Researcher: This site sets an oily patch of phenylalanine, valine and isoleucine among acidic and basic side chains, so a binder has to cover nonpolar surface while accommodating the charges around it. The target is an SRPBCC domain-containing protein from Mucilaginibacter.

The target sequence is: MESLTFNIDINASPQKVWDVLFTDANYPKWTTVFCEGSHAVTDWKEGSKALFLDHKSSGMVGLIDKVIPNEFLAIKGIGEIVKGVENYDSSGAKVCRGSLEEYTLKNNNGKTLLTIQLSGGNFPKDIIEFFKDVWPKALDIVKTIAEAE

The starting binder, a 92-residue minibinder, is: MKEELEELKKRILALLKKIKKSDDNKISEEDLKELKEYQRMLYALGGDKDKVDDLIEDIIEFAKNKNESNSENKFYSIIFRLLYLIAVIKNQ

The predicted pose of the binder on its target:
């Protein structure tokens, strides 16, 4: 897919925003706009596999491709998981395989400019339009959670 | 085949939007019959049984629980899963 970029200014430190994005306690809260029961099974460490799951244990298999704590995290799509069964060469896996989801947290005088960049994969146009509609909603939730403390 | 699948996608989206606009937490006999026909059509067009069944079940559950605080998120989740399922069928 062509690159999609989303930006949001958050009145909280990069460390606080990072903890909202990439912890088991908070990840489901802001990602639920994408899918019901959204959660991740991963240690969030560079090189680790990640399962991004819905309420039926289905979703995407990803690789945590790069991590610079409080600054940058990249997730590469590598497959799909359907009711707990991972697939890397199925038709569903091929839609998301090769996708790249990049999170950049830039310190701005103790506050955060959060940038999300989506690229790669084989997503059709209507899914790309869905991302354009929903990512801003997810980022508003991240902002709300991060600023509440 | 692609045209048939695109039309089916549009019909499912239209029915889902109709269900969302309804004021009650029930699915009518007519809408349920229509959903079951769409389920059968998705099978015939090559949809994975488990993925199709999960989608249809979630639409029914959404119809029964529209007053829940998370109902809007469930609506978007169902739309995404429909779009993804259609994409998968097109690539088979």

Modeller: All structures and binding outcomes here are computed, not measured. In the starting model, binder helix 4 lies across the oily patch, while helix 3 meets charged residues beside it.

Researcher: The first trial is R81K, in binder helix 4. Would you call the result a stronger or weaker binder?

Modeller: Stronger, by prediction. The arginine only grazes target D54, H55 and K56, whereas the lysine forms a salt bridge with target D54. Binder Y84 also gains a hydrogen bond to target E80, though helix 3 gives up some contacts. Lysine may simply place its positive charge better for that aspartate. R81K is carried forward.

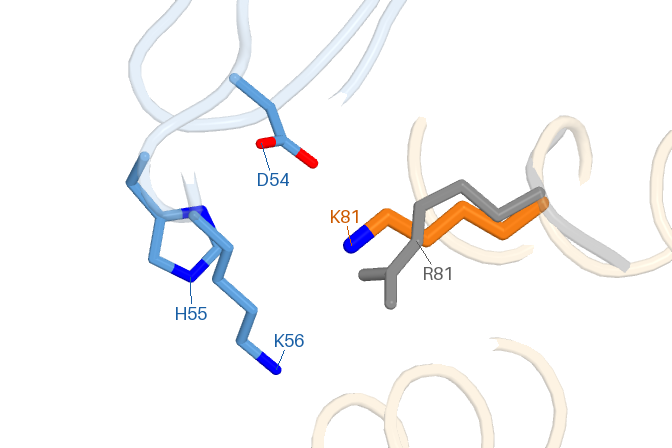
R81K beside target D54, H55 and K56, with the old side chain in gray, the new one in orange and target residues in blue. These views use one predicted model apiece and draw its polar contacts as dashes; the text counts only contacts that most of the models share.

Researcher: Is the K74Q variant, earlier in the same helix, predicted to bind more strongly than the best design so far?

Modeller: No, it is about equivalent. Binder K74 rests against target E36 and forms a salt bridge with it. Glutamine keeps the contact and offers a hydrogen bond instead, which suggests that a neutral polar partner serves this glutamate well enough. K74 stays.

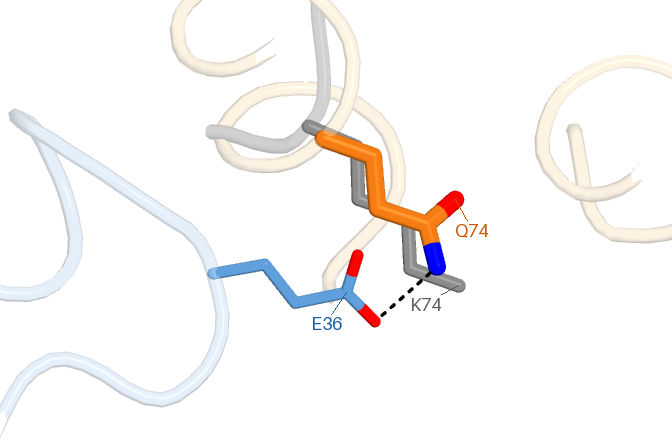
K74Q beside target E36.

Researcher: True or false: with K74R, the binder no longer binds as well as the best design so far.

Modeller: False; it is predicted to bind about as well. Arginine preserves the positive charge, the contact with target E36 and the salt bridge. It adds nothing evident, and the lysine remains.

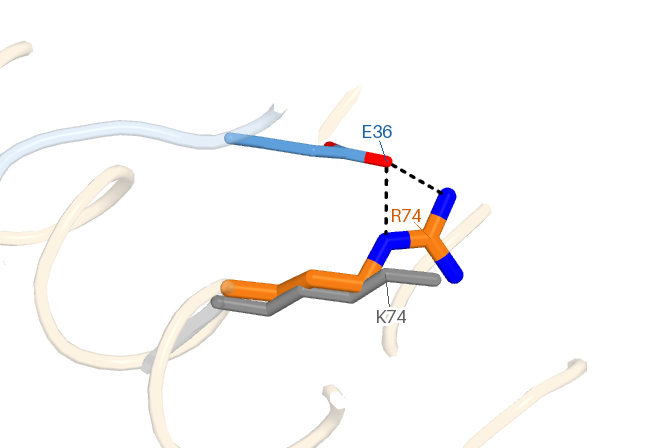
K74R beside target E36.

Researcher: If we make I79R, also in helix 4, do we lose affinity?

Modeller: Yes, predicted affinity falls. Binder I79 lies against the ring of target F130. Arginine leaves that ring for a salt bridge with target D133, and binder F80 loses its contact with target F131. An exposed ion pair, competing with water, probably cannot repay the lost nonpolar contact. I79 is kept.

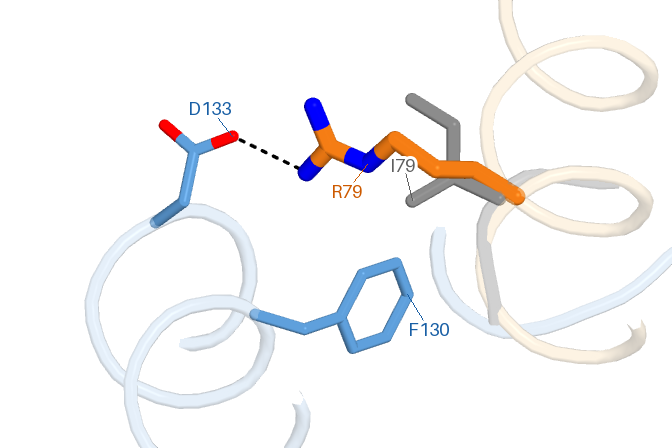
I79R with target F130 and D133.

Researcher: True or false: relative to the best design so far, S77D in helix 4 would favor binding.

Modeller: False; it is expected to disfavor binding. Binder S77 touches target C35 and hydrogen-bonds to the backbone of target E36. Aspartate still touches C35, but loses the bond and brings a negative charge close to E36. Both the missing bond and the repulsion plausibly contribute, and the serine stays.

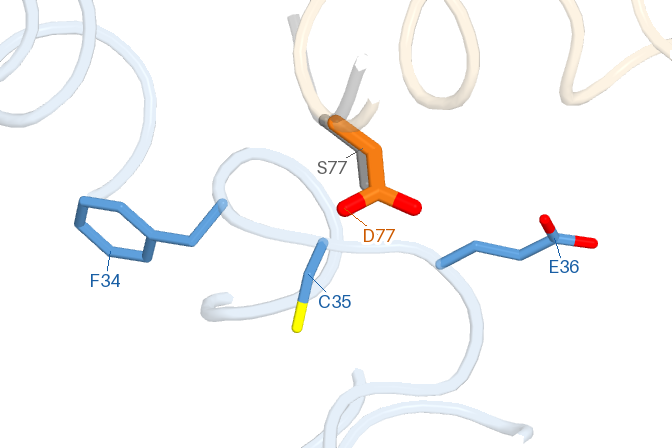
S77D with target F34, C35 and E36.

Researcher: With Y84W, further along helix 4, would the binder be stronger or weaker?

Modeller: Weaker, in the prediction. Binder Y84 fits against target G92 and V95, with hydrogen bonds to target E80 and the G92 backbone. Tryptophan meets target V95, C96 and F123 but makes neither bond, and binder F80 loses touch with target I127. The larger ring's new contacts apparently fail to make up for what goes. Y84 remains.

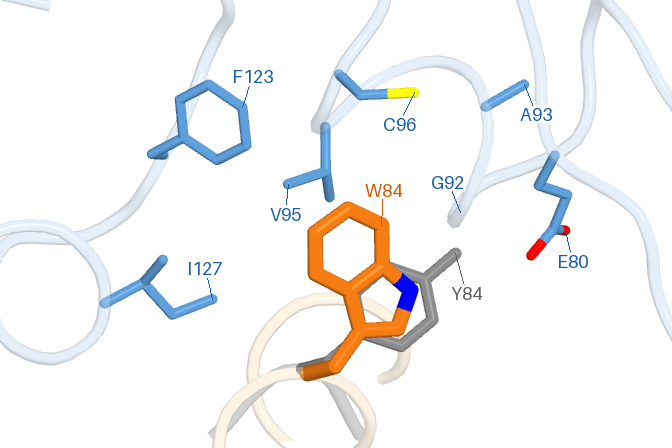
Y84W among target E80, G92, V95, C96 and F123.

Researcher: Is the L83I variant, one residue back, a stronger binder than the best design so far?

Modeller: No, it is predicted to be far weaker. Isoleucine touches target D126 and I127 just as leucine does, but contacts nearby disappear: binder Y76 with target K137, binder I79 with target F130, and binder F80 with target F131. Isoleucine branches closer to the backbone, which may change how the helix sits on the patch. Equal size and oiliness do not ensure equal fit, and L83 is kept.

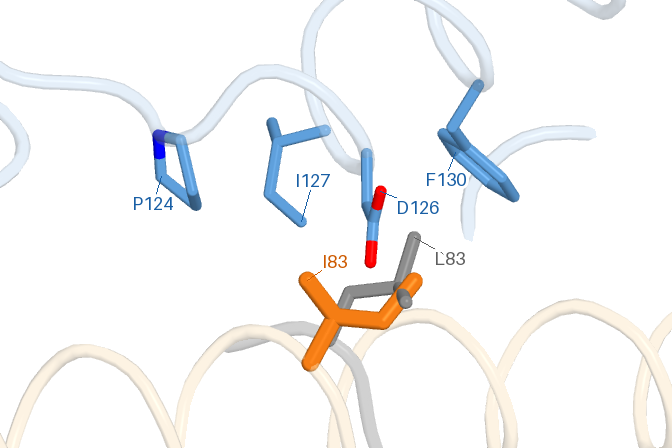
L83I with target P124, D126, I127 and F130.

Researcher: True or false: with A87K, a turn further along, the binder no longer binds as well as the best design so far.

Modeller: True, it is predicted to bind less well. Binder A87 sits against target P124. Lysine keeps that contact and reaches target V95, but finds no acidic partner. An unpaired charge beside nonpolar residues is a likely cost, though the contacts alone do not show it. The alanine stays.

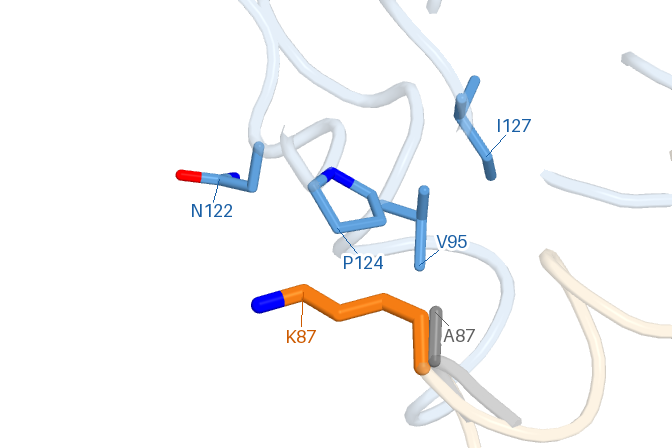
A87K with target V95, N122, P124 and I127.

Researcher: If we make L83E, do we lose affinity?

Modeller: Yes, predicted affinity falls sharply. The complex cannot be modelled with confidence, so there are no new contacts to interpret. Glutamate in the leucine's place would put a negative charge beside acidic target D126 and oily I127, presumably a poor match for both. L83 remains.

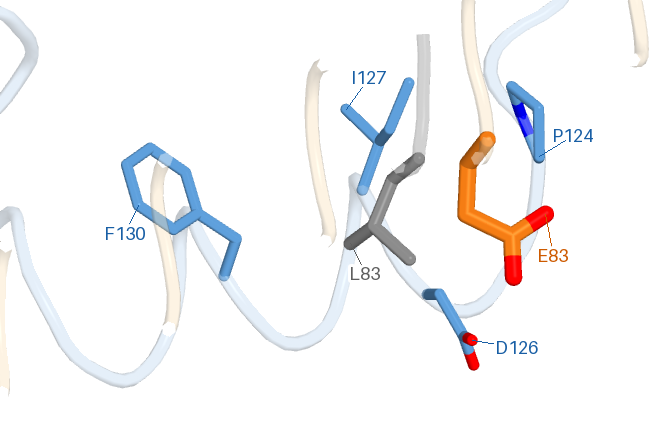
L83E with target P124, D126, I127 and F130.

Researcher: True or false: relative to the best design so far, Y84H would favor binding.

Modeller: False; the prediction is that it disfavors binding. Histidine only skims target E80, G92, V95 and I127, with neither the tyrosine's hydrogen bonds nor its close fit. The shorter ring seems unable to reach these partners and brings no evident compensation. Y84 is retained.

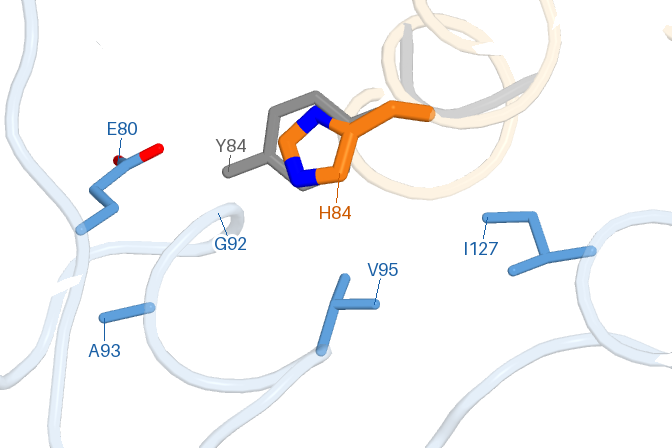
Y84H among target E80, G92, V95 and I127.

Researcher: Would V88S, toward the end of helix 4, give a stronger or weaker binder?

Modeller: A stronger one, as modelled. Binder V88 merely leans on target S91, while the serine forms a hydrogen bond with it involving the backbone. The neighbors adjust too. Binder Y84 trades its bond to target E80 for one to the target C96 backbone and takes up contact with target I127, which binder F80 loses. Binder A87 reaches target V95. A smaller, polar residue may let this end of the helix settle better. V88S joins R81K in the best design so far.

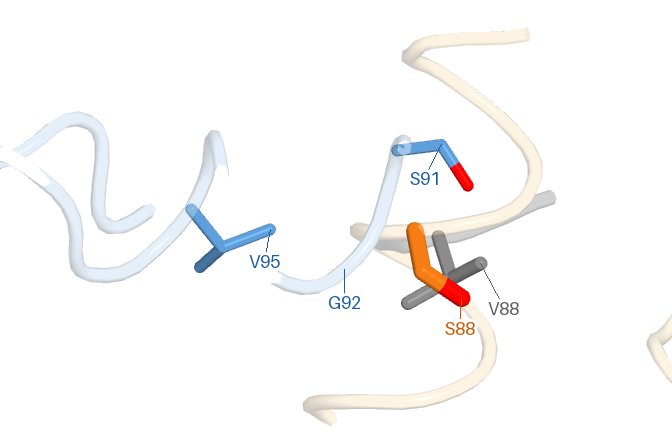
V88S with target S91, G92 and V95.

Researcher: On that new background, is the K74R variant a stronger binder?

Modeller: No, the prediction again puts it level. Arginine reproduces the lysine's contact and salt bridge with target E36. Binder Y76 gains a hydrogen bond to target K137, but that bond also appears in variants predicted to be weaker, so it says little alone. K74 stays.

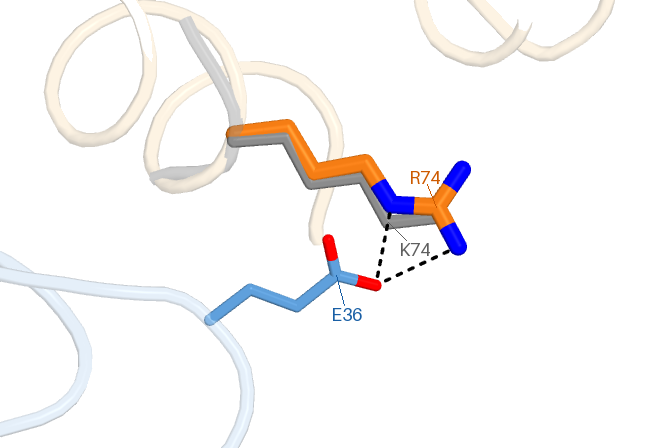
K74R, on the V88S background, beside target E36.

Researcher: True or false: with Y84Q, the binder no longer binds as well as the best design so far.

Modeller: False; predicted binding is about the same. Glutamine hardly reaches target I127, and gives up the tyrosine's bonds to the target G92 and C96 backbones along with its snug fit. Elsewhere, binder D58 bonds to target H55, and binder Y76 and S77 engage target V33, with S77 leaving the E36 backbone. That rearrangement might compensate, but the local contacts do not explain the tie. Y84 is kept.

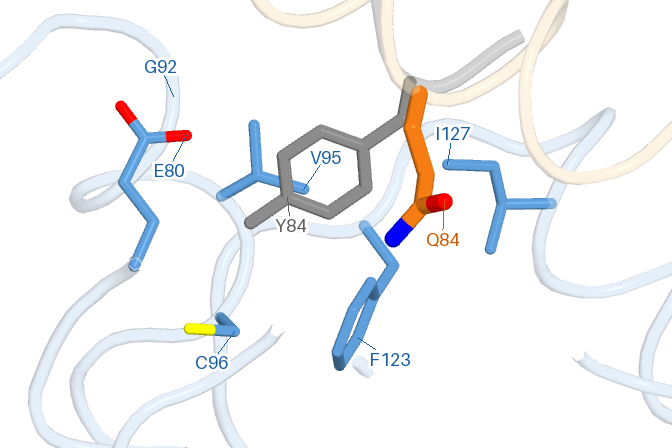
Y84Q among target E80, G92, V95, C96 and I127.

Researcher: If we make L83H, do we lose affinity?

Modeller: Yes, computed affinity falls. Histidine still touches target D126 and I127, but binder N73, near the other end of the helix, loses target T32 and V33. As with isoleucine, the immediate partners survive while more distant contacts go, suggesting that leucine's shape helps seat the helix. L83 stays.

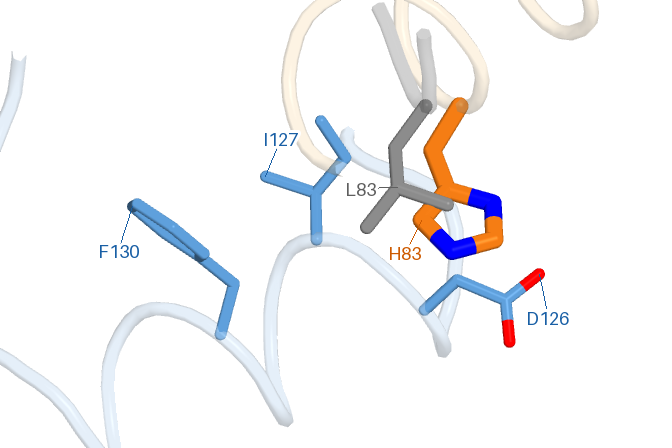
L83H with target D126, I127 and F130.

Researcher: True or false: relative to the best design so far, Y84A would favor binding.

Modeller: False; it is expected to disfavor binding. Alanine makes only faint contact with target I127, losing the tyrosine's backbone hydrogen bonds and its fit against target G92 and V95. Glutamine loses these too, so the difference may be that alanine lacks the accompanying rearrangement. The tyrosine remains.

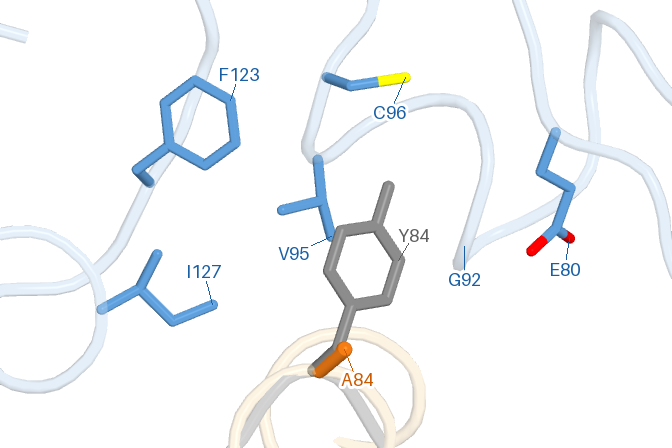
Y84A among target E80, G92, V95, C96 and I127.

Researcher: With N91Q, at the tip of helix 4, is the binder stronger or weaker?

Modeller: Neither; its predicted binding is comparable. Binder N91 touches target S91 and hydrogen-bonds to its backbone. The longer glutamine drops the bond but reaches target K94 as well, while binder Y76 exchanges its close contacts with target V134 and K137 for a hydrogen bond to K137. These changes seem to balance, and N91 stays.

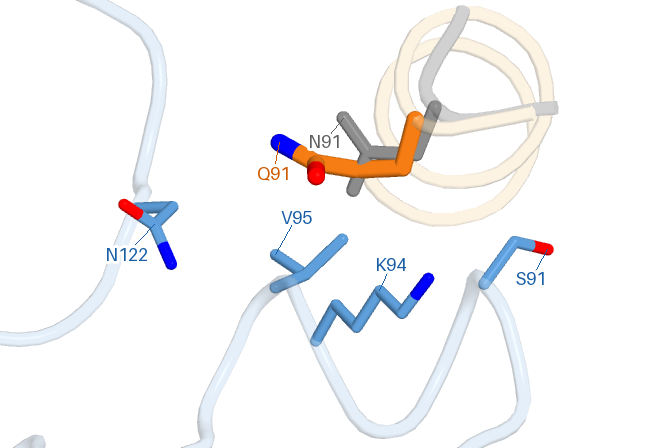
N91Q with target S91, K94, V95 and N122.

Researcher: Is the N73H variant, near the beginning of helix 4, a stronger binder than the best design so far?

Modeller: No, it is predicted to be equivalent. Histidine lies against target T32 and V33 just as asparagine does. This edge of the site appears to accept either polar side chain, and N73 is kept.

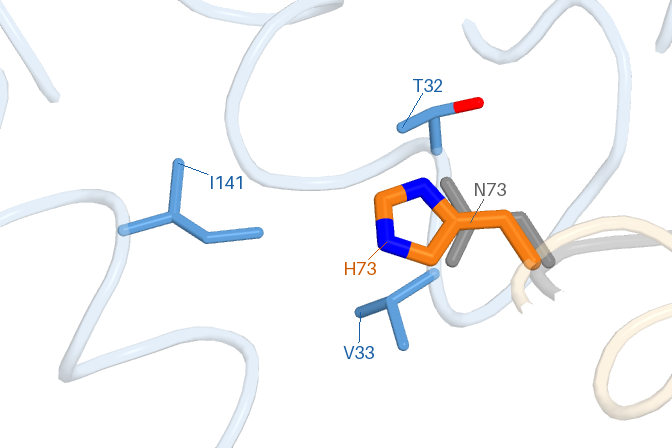
N73H with target T32, V33 and I141.

Researcher: True or false: with S88D, the binder no longer binds as well as the best design so far.

Modeller: False; it is expected to bind about as well. Where serine bonds to target S91, aspartate nestles against S91 and G92, hydrogen-bonding to S91 and the G92 backbone. It also brings a negative charge near target E80, which may cancel the benefit. S88 stays.

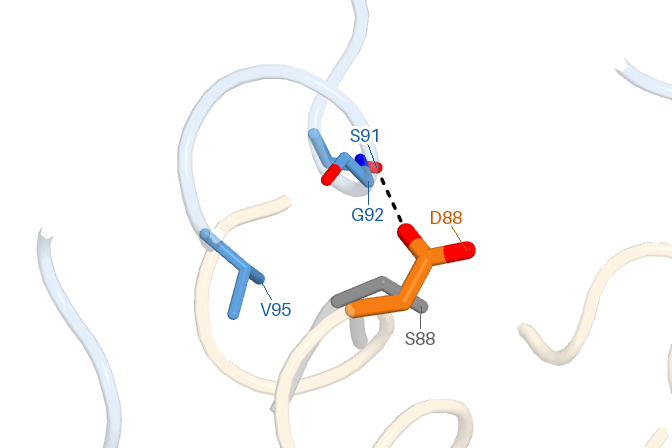
S88D with target S91, G92 and V95.

Researcher: Which design comes out best overall?

Modeller: The one carrying R81K and V88S. It is predicted to bind better than the starting design, and its interface is modelled with confidence.

Its sequence is: MKEELEELKKRILALLKKIKKSDDNKISEEDLKELKEYQRMLYALGGDKDKVDDLIEDIIEFAKNKNESNSENKFYSIIFKLLYLIASIKNQ

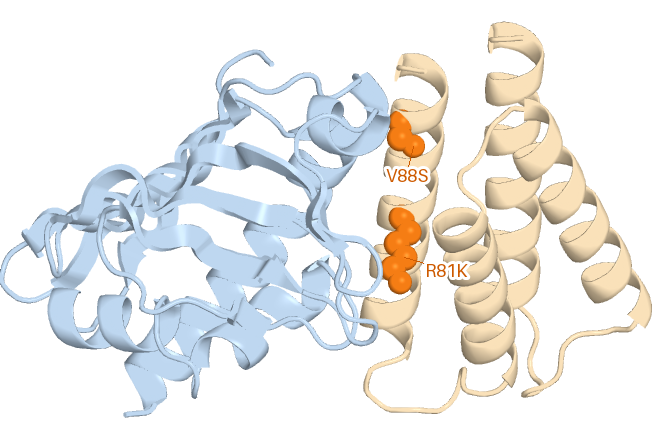
The final complex, with the target in pale blue, the binder in pale orange and the side chains that differ from the start as orange spheres.

Researcher: What does this target want from a binder?

Modeller: The predictions favor a helix with a closely fitted nonpolar center. Binder I79 and F80 cover target F130 and F131, while L83 meets target D126 and I127. Position 83 is the most sensitive one tested, with leucine preferred even over isoleucine. At 87, alanine suits target V95 and P124 better than lysine does. At 84, tyrosine combines nonpolar contact with backbone hydrogen bonds, and only glutamine matches it among the replacements tried.

Around that center, the predictions favor lysine at binder position 81 for target D54, serine at 77 for the target E36 backbone, and a small polar residue at 88 for target S91. Binder positions 73, 74 and 91 tolerate the polar alternatives tried. Salt bridges from binder helices 1 and 3 complete the modelled rim, though no substitution tests them directly.

The predictions argue against the charges tried at binder positions 79, 83 and 87, an aspartate at 77 beside target E36, and tryptophan, histidine or alanine at 84.